# A nanobody on the Trp27 helix of a dinoflagellate Fe2OG dioxygenase domain

Trp27 is the landmark of this site: a large aromatic side chain on a helix of the target, with Thr23, Ala26, Ala30 and Met31 around it. The target is the Fe2OG dioxygenase domain-containing protein from Dinophyceae. Arg11 and His15 lie toward one end of the site, while Leu36 and Arg38 sit on a neighboring loop. The surface therefore combines a greasy center with positively charged edges.

Target sequence: MKVVHMELPLRAHGHGLYTKLMTTMAWADAMLWQKLPRSEVTYPEVEYIVYEAKDGIPGSIEPHVDNHAAVTIVVLLTDPSEFEGGMNCFASADSEDDPARHVTLGLGDAVLFRGEKLRHWITPVTKGKRVILQIELSRV

The binder is a nanobody, a single antibody domain that makes most of its contacts through three loops, CDR1 to CDR3. Numbering is sequential along each chain, not an antibody scheme.

Starting nanobody: QVQLVESGGGLVRTGGSLRLSCAASGSKYKNYWFKWYRQAPGLQREWIATIFTDGSIKYASSVEGRFTGSRENEETVYLYLNNLEPEDTAVYYCEVLDLYDFEFYWGQGTQVTVSS

The two are predicted to dock like this:
């Protein structure tokens, strides 16, 4: 897994896209969660993330939550035909016996979620490269 | 830089009504979402409503049916507080999200006091 921090380049060179993504995240929070009041938000964390298999080792991330991330968006930047695996997975909130939910994304699709609350991961990337843009709006 | 002015607070008896207003100024593009919050002494700030650019409104379940928001224009919104109870006593705040630069602005608040 390779991570590149892109908040400054995206703001400087992709302001329209940056603003659209930020507004979409704020809209989702306004409709669902109400976790982004001004006094509780510090800054966006914008990451370009590459998952690929290297030397027979699949690209993966373990199940986790993102501390203080009130809203998280993940945008798929590679066509699903360019990699194998890499399906977005989310834990069931109410029962450990419930199966994890799998979300299939196409190129340019996004998923929004409460990154600090909802445990999430990907299935291993066994071939090719899976590239995402991730934005976290963190609370204080 | 956006500036906010809340008004319309005051002292009212139980069962009474008030209209709060929030006026924003200072943005070239006037592309705002307005949010209403309140904070009672010793409690955390509570979200009440969000008023979007198209005038649609999302309410907190705690006030739905009693409080009504409206959007007068791009820069002015109202919050109608009906059937007020002593537990509605709080400082009511307006927050604006300027969608052009994704910046948040707050007013100083307006006091609402509901007497028995």
């Amino acid at each position: 897994m390779k991570v590149v921090h892109m908040e400054l380049p995206l703001r400087a060179h992709g302001h329209g896209l940056y603003t659209k993504l930020m507004t979409t995240m704020a809209w989702a929070d306004a409709m669902l969660w109400q976790k982004l009041p001004r006094s509780e938000v510090t800054y966006p964390e914008v990451e370009y993330i590459v998952y690929e298999a290297k030397d027979g080792i699949p690209g993966s991330i373990e199940p986790h939550v993102d501390n203080h991330a009130a809203v998280t968006i993940v945008v798929l930047l590679t066509d699903p035909s360019e990699f194998e695996g890499g399906m977005n997975c989310f834990a069931s909130a109410d029962s450990e016996d419930d199966p994890a939910r799998h979300v299939t994304l196409g190129l340019g699709d996004a998923v929004l979620f409460r990154g600090e609350k909802l445990r999430h991961w990907i299935t291993p990337v066994t071939k090719g490269k899976r590239v995402i843009l991730q934005i976290e709006l963190s609370r204080v | 830089q956006v500036q906010l002015v809340e008004s319309g607070g005051g002292l009212v008896r139980t069962g009474g009504s008030l209209r709060l207003s929030c006026a924003a100024s200072g943005s070239k593009y006037k592309n705002y979402w307005f949010k209403w919050y309140r904070q009672a002494p010793g409690l955390q700030r509570e979200w009440i409503a969000t008023i979007f650019t198209d005038g649609s409104i999302k309410y907190a379940s705690s006030v739905e049916g009693r409080f009504t928001g409206s959007r007068e224009n791009e820069e002015t919104v109202y919050l109608y507080l009906n059937n007020l109870e002593p537990e509605d006593t709080a400082v009511y705040y307006c927050e604006v999200l300027d969608l052009y630069d994704f910046e948040f602005y707050w007013g100083q608040g307006t006091q609402v006091t509901v007497s028995s």

At the start, the binder's Trp33 and Phe52 cover Trp27, Phe102 sits against Met22 and Ala26, and Lys58 lies along Met31. Structures and outcomes here are all computed; no laboratory binding measurement supports them.

Each design below changes two binder residues in the running best.

## Y100F and F104V

Both substitutions are in CDR3. Tyr100 lightly touches the target's His15 and Thr19, and Phe104 makes slight contact with Leu36 and Arg38. Y100F removes only a hydroxyl, while F104V replaces an aromatic ring with a small branched side chain.

The design scores below the running best, so the start is kept. The model gives no reliable placement for the pair, leaving no new contacts to read. Valine's smaller surface may cover the Leu36 and Arg38 edge less well, but the two changes are not separated.

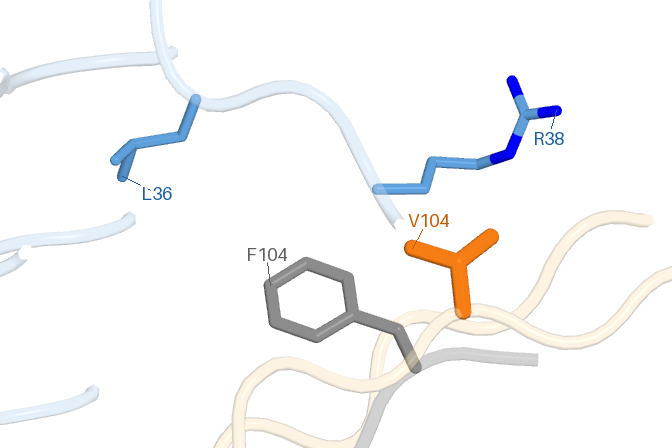
F104V in close-up, with the old side chain in gray, the new one in orange and the target's Leu36 and Arg38 in blue. Here and below, any dashes link polar atoms that lie close in one sampled model; the text goes by what most predictions agree on, which may be fewer bonds.

## F52P and L99V

Phe52, in CDR2, lies against the target's Trp27 and Ala30. Leu99, in CDR3, grazes Thr19 and Thr23. F52P swaps the ring for a compact, rigid residue, and L99V shortens an aliphatic side chain.

Again the score falls below the running best, and the start stays in place. No dependable interface is predicted. Proline offers less surface to Trp27 than phenylalanine does, which may contribute, though L99V could also matter.

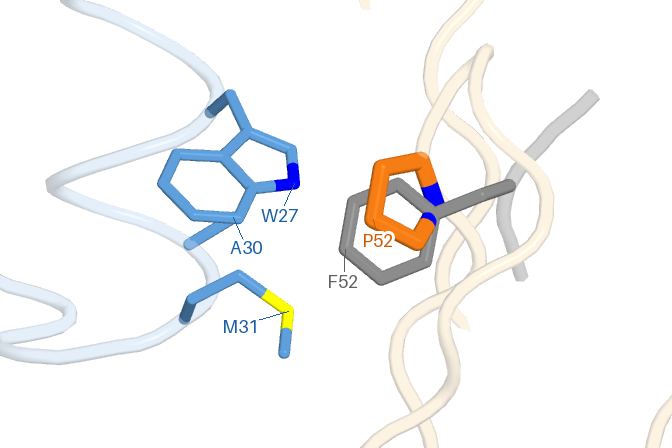
F52P in close-up, with the target's Trp27, Ala30 and Met31.

## W33F and L99I

Trp33, in CDR1, rests on the target's Thr23, Ala26 and Trp27. Leu99 still has only its light touch on Thr19 and Thr23. W33F keeps an aromatic ring but makes it smaller; L99I moves the branch point of an aliphatic chain.

This design scores above the running best and replaces it. Phe33 keeps all three of Trp33's contacts, and Ile99 now sits firmly against Met22 and Thr23. Elsewhere, Tyr29 reaches His15 and Lys58 hydrogen-bonds to the backbone of Ala30, although Arg45 comes close to the like-charged Arg38. A better fit of the smaller ring and the branched chain is plausible, but the pair shares the credit.

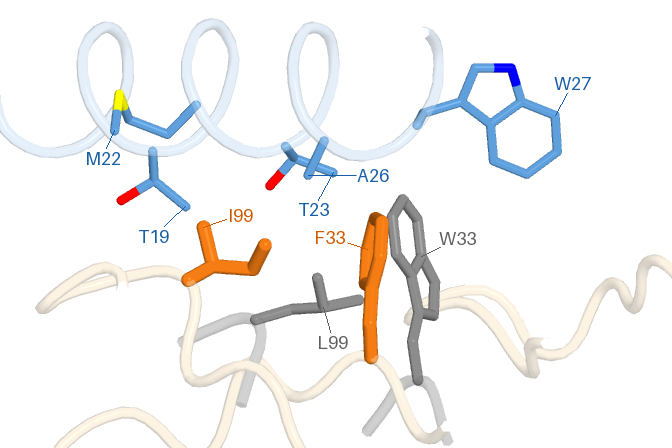
W33F and L99I in close-up, with the target's Thr19, Met22, Thr23, Ala26 and Trp27.

## F52H and F102L

In the new running best, Phe52 covers Trp27, Ala30 and Met31. Phe102, in CDR3, fills a greasy patch formed by the target's Met22, Ala26, Leu36, Val41 and Leu137. F52H brings in a more polar ring, and F102L gives up a ring for an aliphatic chain.

The result is far below the running best, which stands. The predicted placement is too uncertain to assign new contacts. Two broad hydrophobic contacts are altered at once, a likely source of trouble, but their shares cannot be told apart.

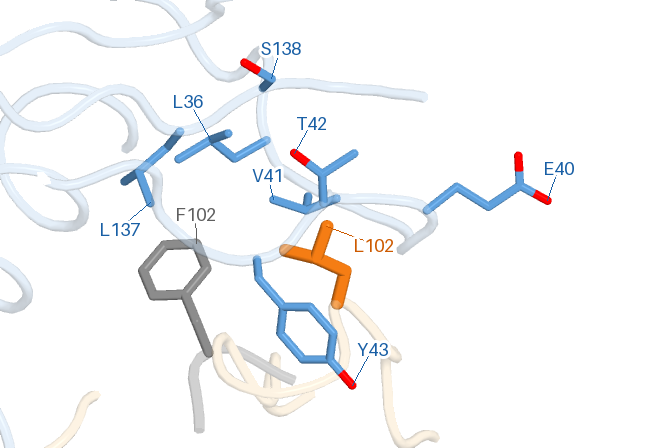
F102L laid onto the earlier design's pose, with the target's Leu36, Glu40, Val41, Thr42, Tyr43, Leu137 and Ser138.

## T53S and F104V

Thr53, in CDR2, just reaches the target's Thr23. Phe104 lies lightly along Leu36, Pro37, Arg38 and Val41. T53S removes a methyl group, and F104V returns, this time in the improved background.

Scoring far below the running best, this design is not carried forward. No trustworthy arrangement emerges. Loss of the ring at 104 may again leave the loop edge poorly covered, but the smaller change at 53 is not ruled out.

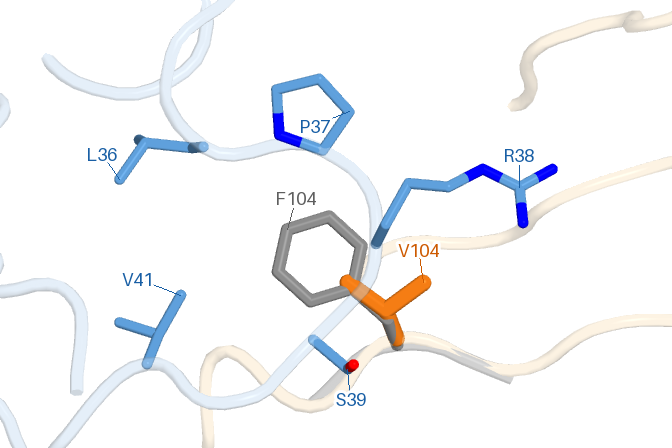
F104V laid onto the earlier design's pose, with the target's Leu36, Pro37, Arg38, Ser39 and Val41.

## F52K and I99L

Phe52 still covers Trp27, Ala30 and Met31, and Ile99 sits against Met22 and Thr23. F52K puts a charged, flexible chain over the greasy center; I99L restores the leucine found at the start.

The score drops far below the running best, which remains unchanged. The model finds no convincing pose. A positive charge facing mostly nonpolar side chains is a reasonable suspect, yet I99L changes a contact too.

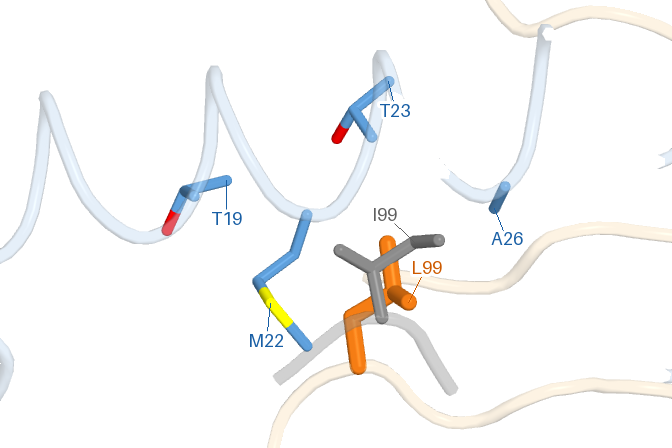
I99L laid onto the earlier design's pose, with the target's Thr19, Met22, Thr23 and Ala26.

## T53I and E103R

Thr53 has its slight contact with Thr23, while Glu103, in CDR3, has no lasting contact with the target. T53I adds greasy bulk, and E103R reverses a charge.

The design lands below the running best and is set aside. Ile53 gains nothing beyond the same light touch, and Arg103 finds no lasting partner. Ile99 trades Thr23 for Thr19. These small shifts do not explain the lower score.

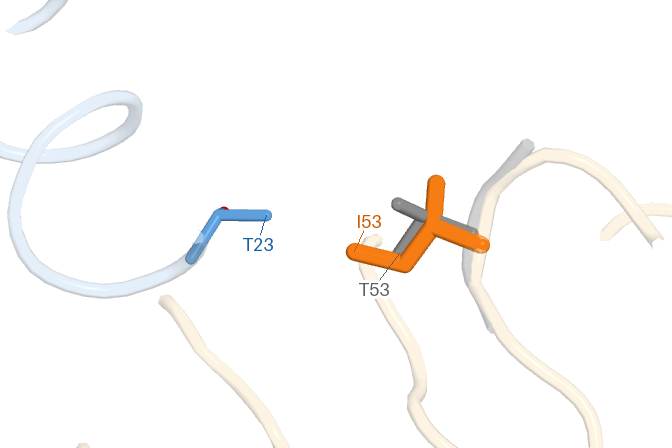
T53I in close-up, with the target's Thr23.

## F52S and I99V

Here the ring over Trp27, Ala30 and Met31 gives way to a small polar side chain, while Ile99, against Met22 and Thr23, loses one carbon.

The score is about level with the running best, which is kept. Ser52 holds only Trp27, and Val99 touches Thr19 and Met22. Thr50 now reaches Trp27 and Ala30, and Asn31 meets Thr19; in exchange, Phe33 loses Thr23 and Lys58 loses its hydrogen bond to Ala30's backbone. The new neighboring contacts may compensate for the missing ring, so Phe52 is not strictly indispensable in the predictions.

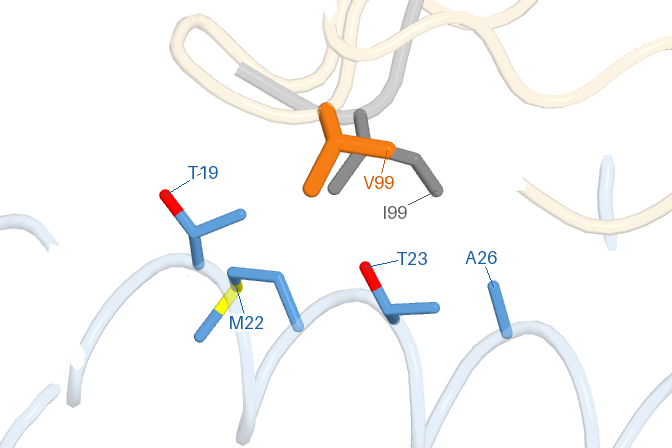
I99V in close-up, with the target's Thr19, Met22, Thr23 and Ala26.

## F52I and I99L

Phe52 and Ile99 are in their usual places, on Trp27, Ala30 and Met31 and on Met22 and Thr23. F52I keeps position 52 greasy without a ring, and I99L appears again.

This one falls far below the running best, so nothing changes. No reliable pose is predicted. Hydrophobic character at 52 is evidently not enough to rescue this pair, but which substitution does the harm remains open.

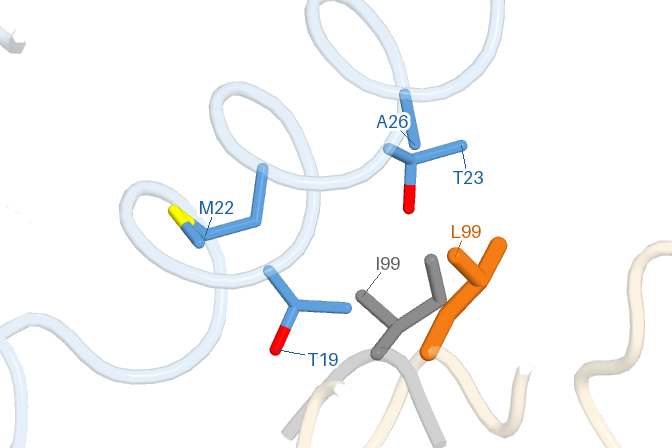
I99L in close-up, with the target's Thr19, Met22, Thr23 and Ala26.

## Y100I and F104I

Tyr100 now lies against Arg11 and His15, and its backbone hydrogen-bonds to Tyr18. Phe104 brushes Leu36, Pro37, Arg38 and Val41. Both aromatic residues become isoleucine.

Far below the running best, the design is dropped. Its placement is unresolved. Isoleucine cannot offer Arg11 or Arg38 an aromatic face, a possible reason for the fall, though the two sites change together.

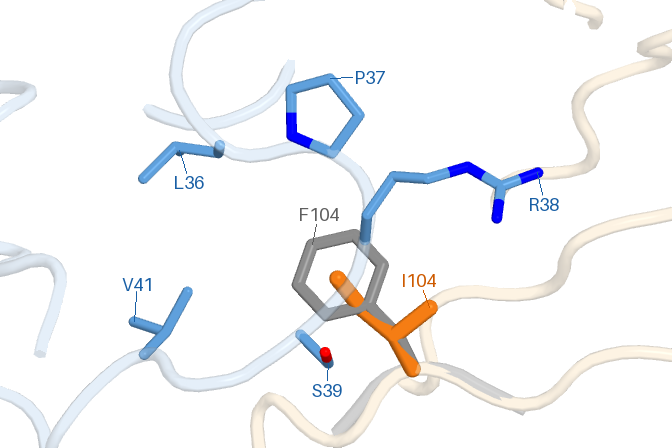
F104I laid onto the earlier design's pose, with the target's Leu36, Pro37, Arg38, Ser39 and Val41.

## Y29L and F104I

Tyr29, in CDR1, sits against His15, and Phe104 keeps its light contacts along the loop. Y29L removes a ring and a hydroxyl; F104I is tried with this new partner.

The running best survives, with this design scoring far below it. Once more, the model yields no dependable contacts. Losing aromatic surface at both edges may be costly, but neither loss is isolated.

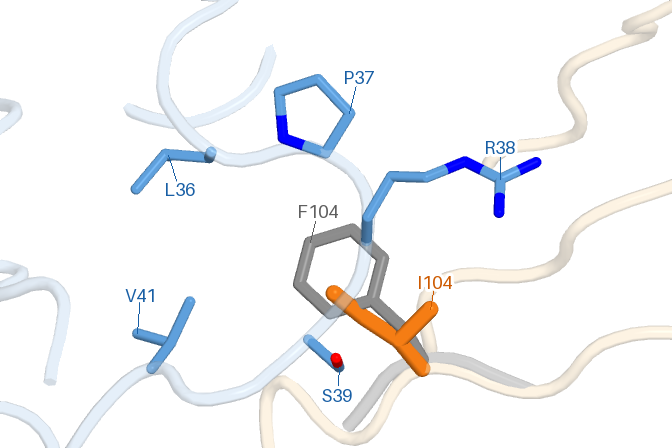
F104I laid onto the earlier design's pose, with the target's Leu36, Pro37, Arg38, Ser39 and Val41.

## S56Y and F104Y

Ser56, in CDR2, has no lasting contact with the target. Phe104 touches Leu36, Pro37, Arg38 and Val41 only lightly. S56Y adds a large aromatic side chain, and F104Y keeps the ring while adding a hydroxyl.

The score rises above the running best, and both substitutions are carried forward. Tyr56 covers Met31, and Tyr104 settles against Leu36 and Arg38. Lys58's hydrogen bond to Ala30's backbone and Ile99's contact with Thr23 are lost. The added aromatic contacts may outweigh those losses, with credit shared between the two.

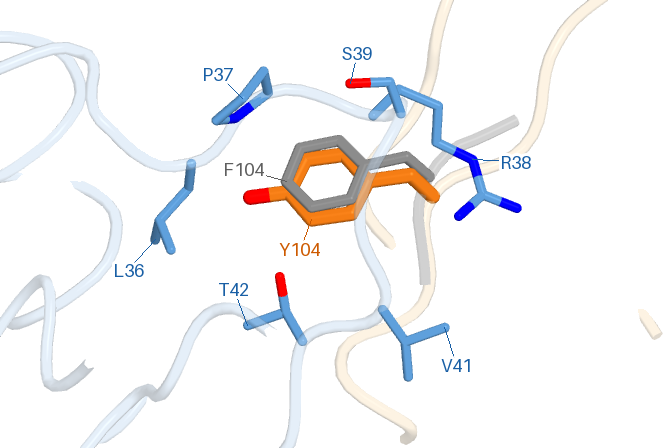
F104Y in close-up, with the target's Leu36, Pro37, Arg38, Ser39, Val41 and Thr42.

## F52L and Y56F

Phe52 spans Trp27, Ala30 and Met31, next to the new Tyr56 on Met31. F52L removes a ring; Y56F removes only a hydroxyl.

The outcome is far below the running best, which stays. Leu52 keeps Trp27 but loses Ala30 and Met31, while Phe56 still covers Met31. Tyr100 also lets go of Arg11. The reduced reach at 52 is a likely factor, though the lost hydroxyl at 56 may count as well.

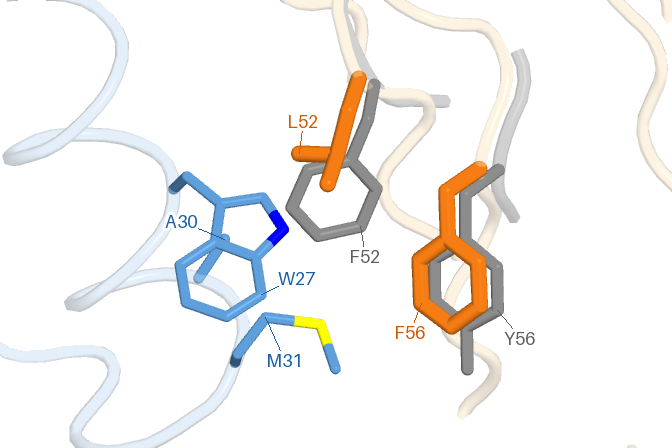
F52L and Y56F in close-up, with the target's Trp27, Ala30 and Met31.

## F33H and Y56V

Phe33 rests on Thr23, Ala26 and Trp27, and Tyr56 on Met31. F33H exchanges a greasy ring for a more polar one, and Y56V replaces a ring with a short aliphatic chain.

Again the score is far below the running best, and the design goes no further. No firm interface is predicted. Histidine's polarity may suit the Ala26 and Trp27 surface poorly, but Y56V also removes aromatic surface.

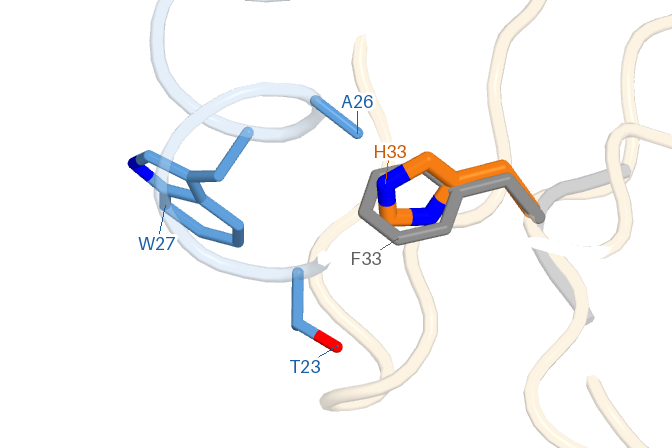
F33H laid onto the earlier design's pose, with the target's Thr23, Ala26 and Trp27.

## K35W and T50V

Lys35, in CDR1, makes slight contact with Leu36, and Thr50, in CDR2, just reaches Ala30. K35W replaces a positive charge with a broad aromatic surface; T50V exchanges a hydroxyl for a methyl group.

The design scores far above the running best and takes its place. Trp35 lies against Arg38, whereas Val50 has no lasting target contact. Tyr37 gains a hydrogen bond to Arg38 and Ile99 regains Thr23, while Tyr100's backbone loses its bond to Tyr18. An aromatic surface should suit Arg38 better than another positive charge, although T50V's share is unknown.

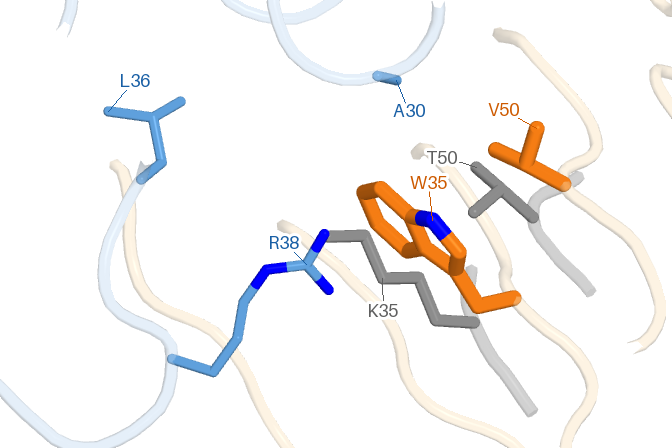
K35W and T50V in close-up, with the target's Ala30, Leu36 and Arg38.

## The overall best

The last running best is the overall best, scoring far above the start. It carries W33F, K35W, T50V, S56Y, L99I and F104Y, and its predicted interface is confident.

Final nanobody: QVQLVESGGGLVRTGGSLRLSCAASGSKYKNYFFWWYRQAPGLQREWIAVIFTDGYIKYASSVEGRFTGSRENEETVYLYLNNLEPEDTAVYYCEVLDIYDFEYYWGQGTQVTVSS

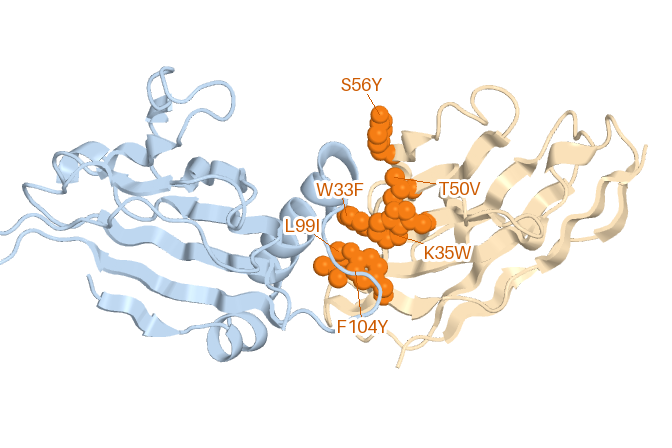
The whole final complex, with the target pale blue, the binder pale orange and the side chains that differ from the start shown as orange spheres.

## What this target wants from a binder

The predictions favor a greasy, largely aromatic center. Phe33 and Phe52 cover the target's Trp27 and its neighbors, while Phe102 fills the patch around Met22, Ala26, Leu36 and Leu137. At 52, proline, histidine, lysine, isoleucine and leucine all appear in lower-scoring pairs; serine, paired with I99V, roughly holds level. Phenylalanine is therefore the favored choice, not a proven necessity. At 99, isoleucine is in the best design and valine is tolerated in that same pair, while a return to leucine appears only in poor ones.

Around Met31, the predictions favor Tyr56 beside Lys58, whose side chain also hydrogen-bonds to Met31's backbone. Tyr29 and Tyr100 serve the His15 and Arg11 end, and replacing either with an aliphatic residue coincides with a large predicted loss.

Arg38 calls for aromatic surface and negative charge. In the final model Trp35 and Tyr104 lie against it, Tyr37 hydrogen-bonds to it, and Glu95 forms a salt bridge. Valine and isoleucine at 104 feature only in lower-scoring designs, so small aliphatic residues there are best avoided, as is extra positive charge near Arg38. Because every design changes two residues, these remain preferences to test one at a time.